User: What is the target, and where does the binder sit on it?

Target sequence: MSKKSPKPKVYELCQLPLPLLTQMKQELDGDIEYMSQSIQTLKVVMDKCLTSEECLSKLGPKAEGKELLVPLSNSVYVPGYLTNAEKAIIGIGTGYYVEKDIEEAREVFKRREKVVQEQIEKVQKAAQEKVMFRDRVAETMQIKLQQLLSSRQMQPAAEGQAAK

Starting binder sequence: GEIVTIPIGVLLGDVVQPLSLKVPKSEADRVREQLKKLSSPELAERLKNFPGPPFVLDIDKVRKIYEANGAKVSVLKNQ

Expert: The target is prefoldin subunit 5 from Gamasina mites. The site spans its strands and loops from about Glu67 to Glu99, plus neighboring helical surfaces around Ser52 and Phe109. The 79-residue minibinder lays its second strand along the target's strands through backbone hydrogen bonds, while its helices reach target Leu72 and Tyr97. All structures and changes in binding here are predictions, not measurements.

User: What does N78E do to the starting binder?

Expert: Predicted binding is unchanged with N78E. Binder Asn78, in a loop, only grazes target Glu67, whereas the glutamate forms a salt bridge with target Lys66. A charge pair so near the chain's end may be too mobile to add much. The start remains the reference, meaning the best design so far, on which each variant is built.

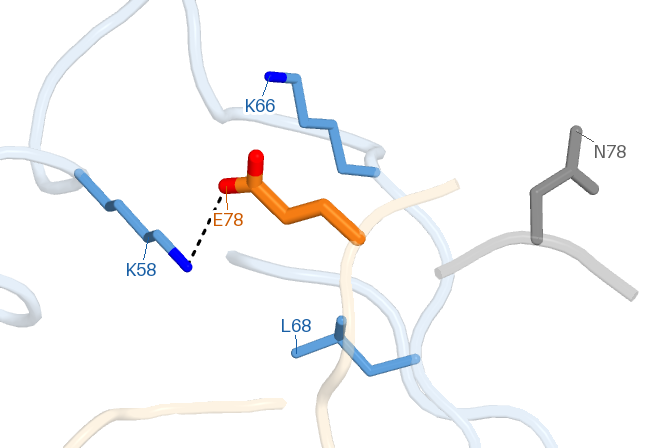
N78E near target Lys58, Lys66 and Leu68, with the old binder laid onto the new pose, the old side chain gray, the new one orange and target residues blue. These views use one predicted model apiece and draw its polar contacts as dashes; a bond that most other predictions lack is treated as absent in the text.

User: And S20R?

Expert: S20R is predicted to strengthen binding. On the binder's second strand, Ser20 makes a backbone hydrogen bond with target Tyr81. Arginine keeps it and also rests against target Tyr81 and Thr83, so its long side chain probably covers surface that serine cannot reach. Binder Lys22 gains a salt bridge with target Glu67 as well. This variant becomes the reference.

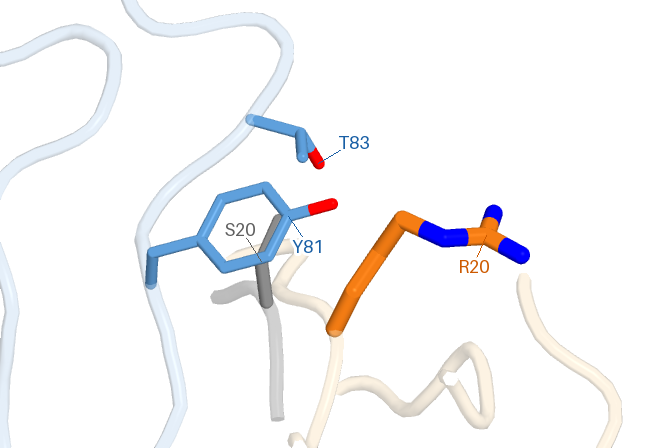
S20R beside target Tyr81 and Thr83.

User: How does V10I fare?

Expert: V10I leaves predicted binding unchanged. Neither valine nor the larger isoleucine keeps a lasting contact with the target from this spot on the binder's first strand. The reference retains valine.

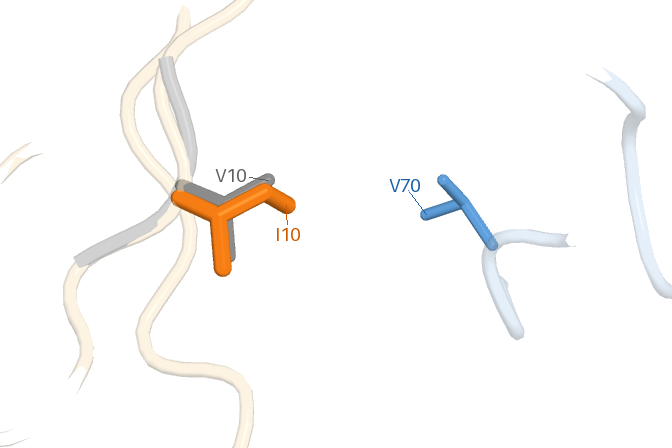
V10I with target Val70.

User: What about Q17Y+Q34Y?

Expert: With Q17Y+Q34Y the modelled interaction gets weaker, and both are dropped. On the binder's second strand, Gln17 touches target Leu59 and Leu82; tyrosine trades Leu82 for Cys55. In the first helix, binder Gln34 hydrogen-bonds to the backbone of target Leu72; tyrosine lies against target Leu72, Ser73 and Val76 but loses that bond. The missing bond or the added bulk could be responsible, and neither swap can be blamed alone.

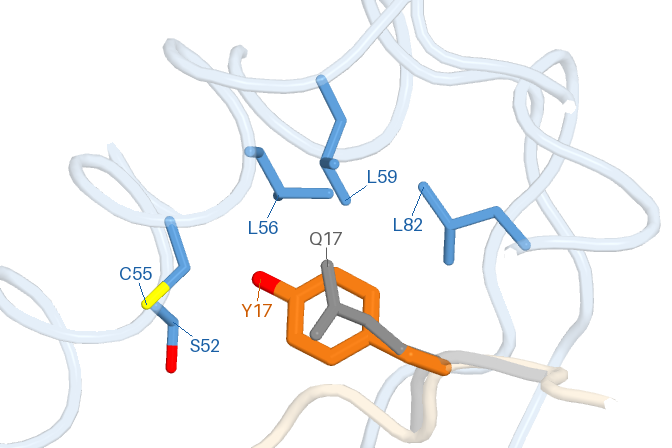
Q17Y among target Ser52, Cys55, Leu56, Leu59 and Leu82.

User: What happens with D14N?

Expert: Predicted binding is reduced by D14N. Binder Asp14, in the loop before the second strand, forms salt bridges with target Lys48 and Arg112. Asparagine preserves the backbone hydrogen bonds to target Ser52 and Gly91 and the contact with Phe109, but loses the bridges. Since the two side chains are similar in size, the negative charge is probably what matters. Aspartate stays.

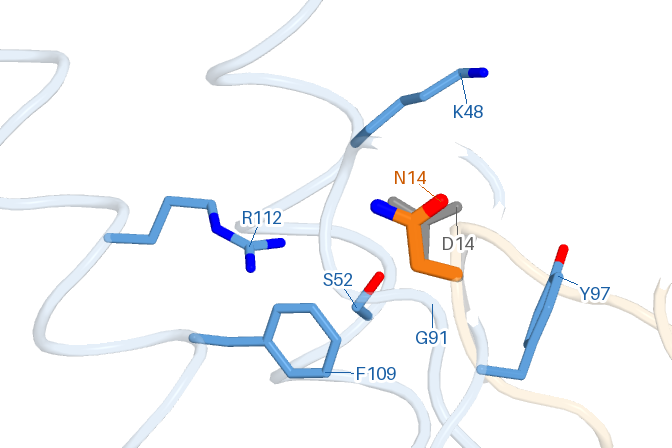
D14N with target Lys48, Ser52, Gly91, Phe109 and Arg112.

User: Does I59L change anything?

Expert: I59L is predicted to be tolerated, without a gain. Both isomers sit against target Pro71 from the binder's third helix, which suggests that this contact is indifferent to where the side chain branches. The reference is kept.

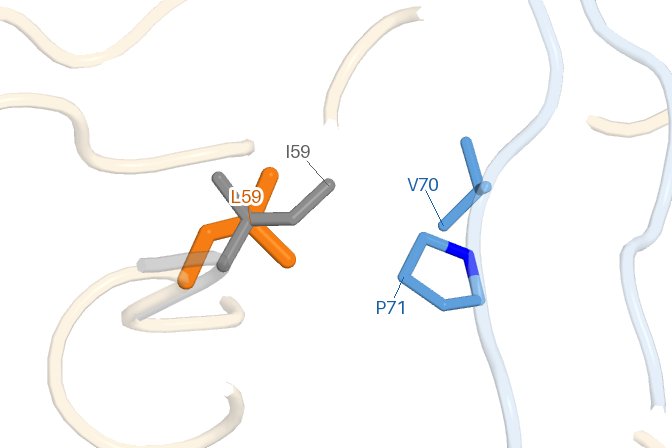
I59L near target Val70 and Pro71.

User: What is the outcome for P18R?

Expert: The modelled interaction gets stronger with P18R. Binder Pro18, in the second strand, hydrogen-bonds through its backbone to target Thr83. Arginine retains that bonding, extends over target Asn84 and Ile89, and forms a salt bridge with Glu99. Its length and positive charge seem to suit a surface with an acid at the far end. P18R joins S20R in the reference.

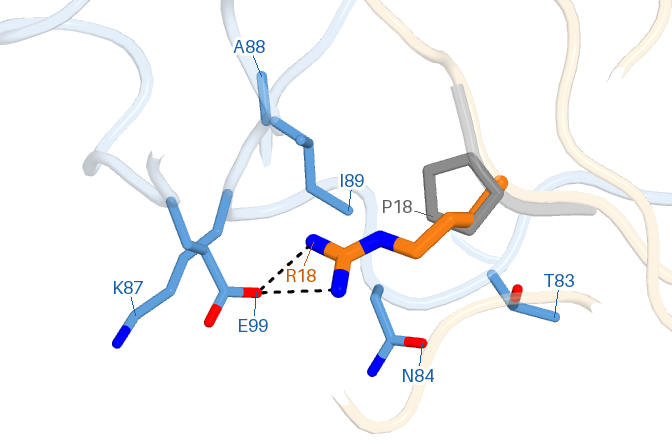
P18R with target Thr83, Asn84, Ile89 and Glu99.

User: And L21N+K22M?

Expert: L21N+K22M is predicted to be severely damaging and is discarded. In the reference's second strand, Leu21 nestles against target Val70 and Val78, while binder Lys22 pairs with the charge of target Glu67, lies on Tyr81 and bonds to the Pro79 backbone. The variant cannot be placed reliably on the target, so its contacts are unknown. Making a hydrophobic contact polar and removing a charge could each contribute.

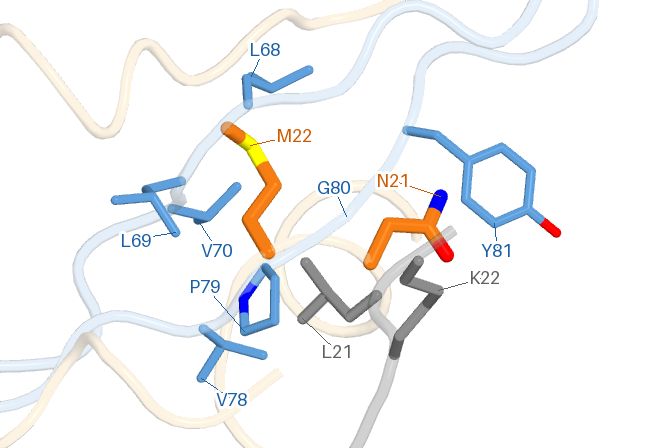
L21N+K22M laid onto the earlier design's pose, near target Val70, Val78, Pro79 and Tyr81.

User: How does L47N compare?

Expert: L47N ranks about level with the reference and is not adopted. Leu47, in the binder's second helix, touches target Tyr97, while asparagine has no stable partner. That contact appears dispensable, perhaps because other binder residues also cover the ring.

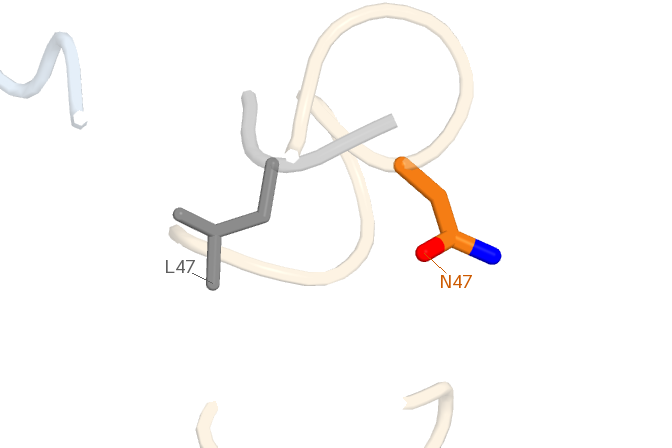
L47N with the old binder laid onto the new pose and no target residue close enough to draw.

User: What does G13Q do?

Expert: G13Q is predicted to weaken binding greatly. Binder Gly13 sits in a loop that skims target Lys48, Thr51 and Ser52. Glutamine makes contact with Thr51, but the binder shifts: its Asp14 loses the backbone hydrogen bond to target Ser52, and its Ile8 and Leu12 part from target Val70 and Cys55, respectively. Glycine probably allows a close approach or a backbone turn that glutamine cannot match, and it stays.

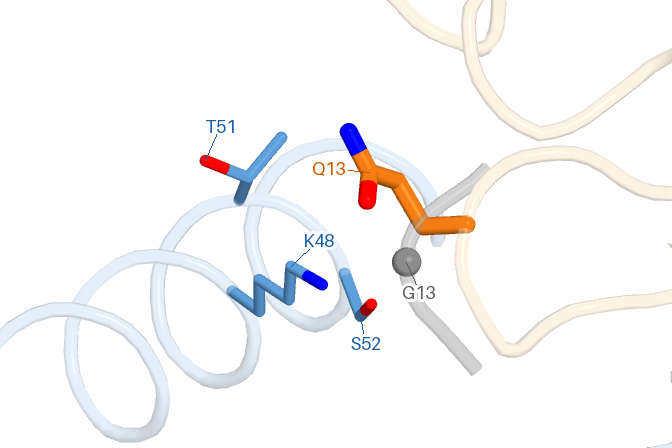
G13Q beside target Lys48, Thr51 and Ser52.

User: What about L19K?

Expert: Predicted binding is sharply reduced with L19K. From the binder's second strand, Leu19 fits against target Leu68, Tyr81 and Leu82. Lysine still reaches both leucines, but the pose moves and binder Arg18 loses a backbone hydrogen bond to target Thr83. The likely cost is putting a charge into a hydrophobic patch. The reference keeps leucine.

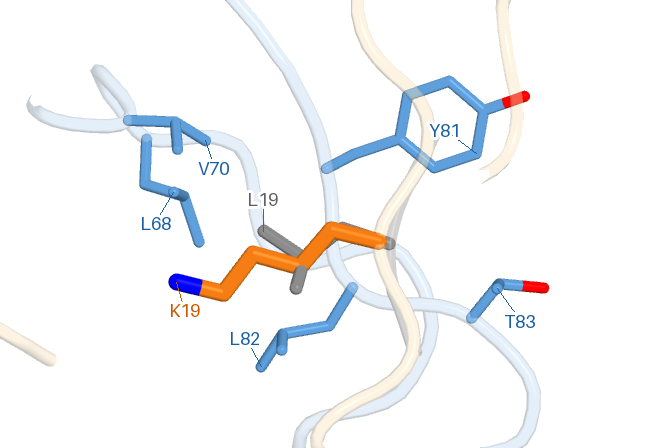
L19K among target Leu68, Val70, Tyr81, Leu82 and Thr83.

User: And F50K?

Expert: The modelled interaction is about as strong with F50K as without it. Binder Phe50, in a loop, lies across target Tyr97, Val98 and Glu99, and lysine holds none of these contacts. Binder Asp14 gains a hydrogen bond to target Tyr97, which might compensate, or the ring may simply contribute little. The swap is not carried forward.

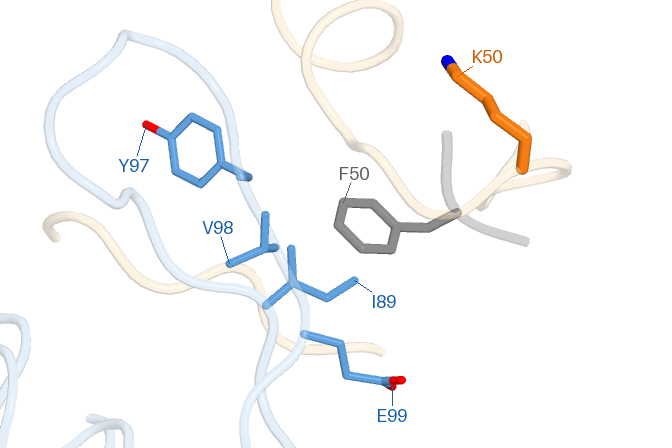
F50K near target Ile89, Tyr97, Val98 and Glu99.

User: How does L19I+K72Q fare?

Expert: L19I+K72Q is predicted to be tolerated, leaving the reference as it is. At binder position 19, isoleucine keeps target Leu68 and exchanges Tyr81 and Leu82 for Val70 and Gly80. Binder loop position 72 has no persistent target contact with either residue. Set beside L19K, this suggests that position 19 needs hydrophobic character more than one exact shape.

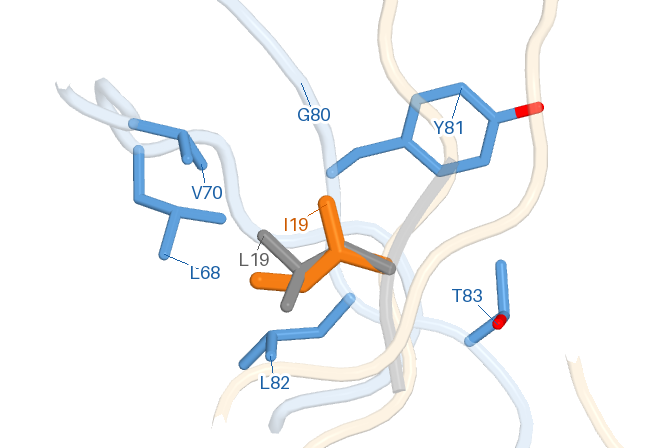
L19I with target Leu68, Val70, Gly80, Tyr81 and Leu82.

User: What happens with L38I+P53I?

Expert: Predicted binding is improved by L38I+P53I, and both swaps enter the reference. In the binder's first helix, Ile38 contacts target Leu72 just as leucine does. In a binder loop, Pro53 has no regular partner and Ile53 only brushes target Ile89. Binder Leu12 also picks up target Thr51. These small differences do not clearly explain the gain or show which swap supplies it.

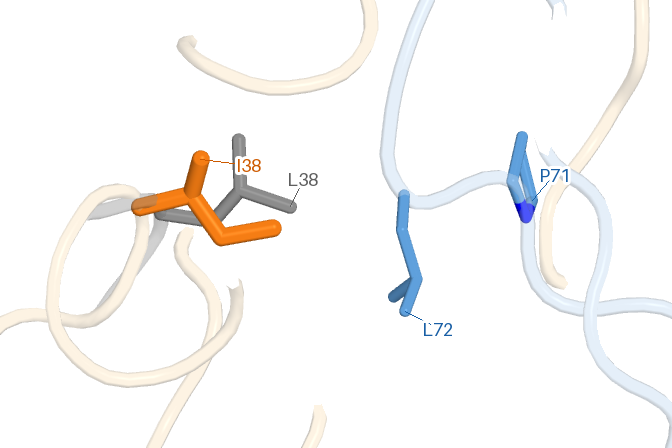
L38I beside target Pro71 and Leu72.

User: Does T5D change anything?

Expert: T5D leaves predicted binding where it is. Thr5, on the binder's first strand, hardly reaches target Tyr81, whereas aspartate rests against it and makes a hydrogen bond. Meanwhile binder Tyr66 loses contact with target Pro71. The new bond may do little more than replace bonds to water. Threonine is retained.

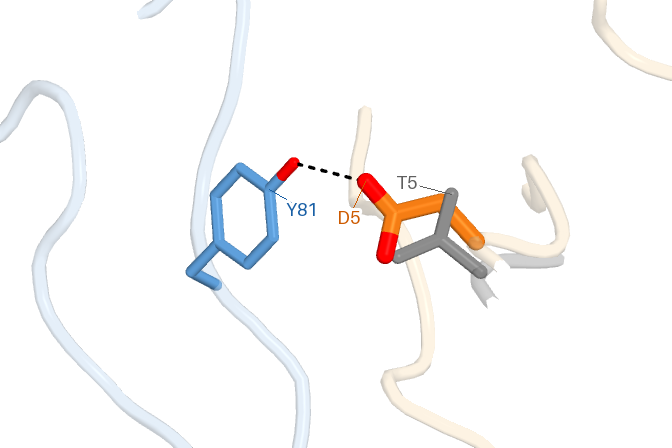
T5D next to target Tyr81.

User: What about Y66H?

Expert: Y66H ranks about the same as the reference and is set aside. Tyr66, in the binder's third helix, covers target Pro71, Ser73 and Asn74 and hydrogen-bonds to the Ser73 backbone. The smaller histidine only grazes Ser73 and Asn74. The tyrosine's contacts therefore seem less important than they look.

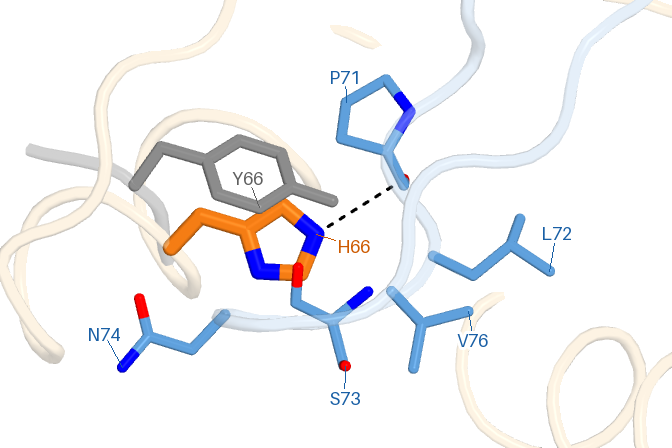
Y66H near target Pro71, Leu72, Ser73, Asn74 and Val76.

User: And I38L+N78Q?

Expert: Predicted binding is unchanged with I38L+N78Q, so the reference stands. Binder position 38 touches target Leu72 with either isomer. Near the binder's end, Asn78 has no lasting contact, and glutamine only skims target Lys66, Leu68 and Leu82. Restoring leucine at no apparent cost hints that P53I matters more in the earlier pair, although the accompanying N78Q prevents a clean test.

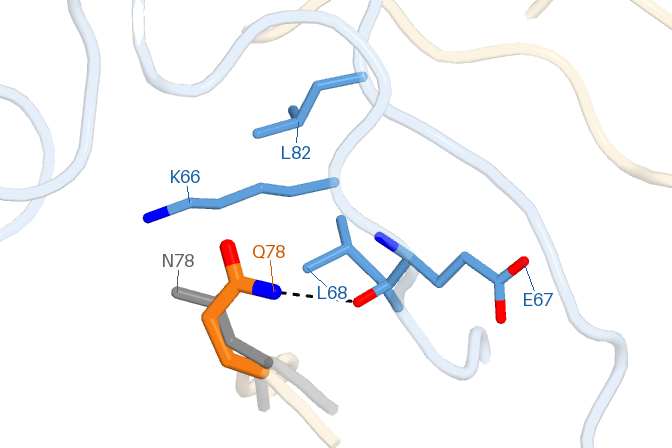
N78Q near target Lys66, Glu67, Leu68 and Leu82.

User: Which design ranks best overall?

Expert: The binder carrying P18R+S20R+L38I+P53I ranks far better than the start, and its interface is predicted with confidence.

Its sequence: GEIVTIPIGVLLGDVVQRLRLKVPKSEADRVREQLKKISSPELAERLKNFPGIPFVLDIDKVRKIYEANGAKVSVLKNQ

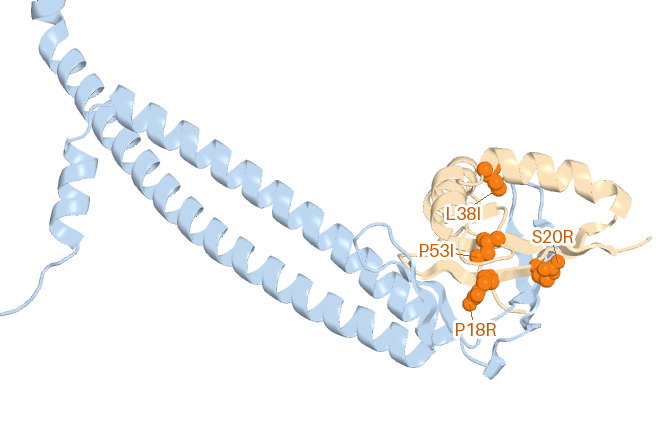
The whole final complex, with the target pale blue, the binder pale orange and the side chains that differ from the start as orange spheres.

User: What does this target want from a binder?

Expert: The predictions favor an interface carried by binder positions 13 to 22, whose backbone pairs with target Gly91, Ile89, Thr83, Tyr81 and Pro79. Within that stretch they favor glycine at 13, a negative charge at 14 near target Arg112, arginine at 18 reaching target Glu99, leucine or isoleucine at 19 against target Leu68, and arginine at 20 over target Tyr81. They also support keeping binder Leu21 and Lys22, and adopting Ile38 and Ile53, though the evidence in each case comes from paired swaps.

The changes to avoid, by these predictions, are bulk at binder position 13, loss of charge at 14, a charge at 19, and the combinations L21N+K22M and Q17Y+Q34Y. Binder positions 47, 50 and 66 are more forgiving when changed one at a time, and new polar contacts from positions 5 and 78 bring no predicted benefit.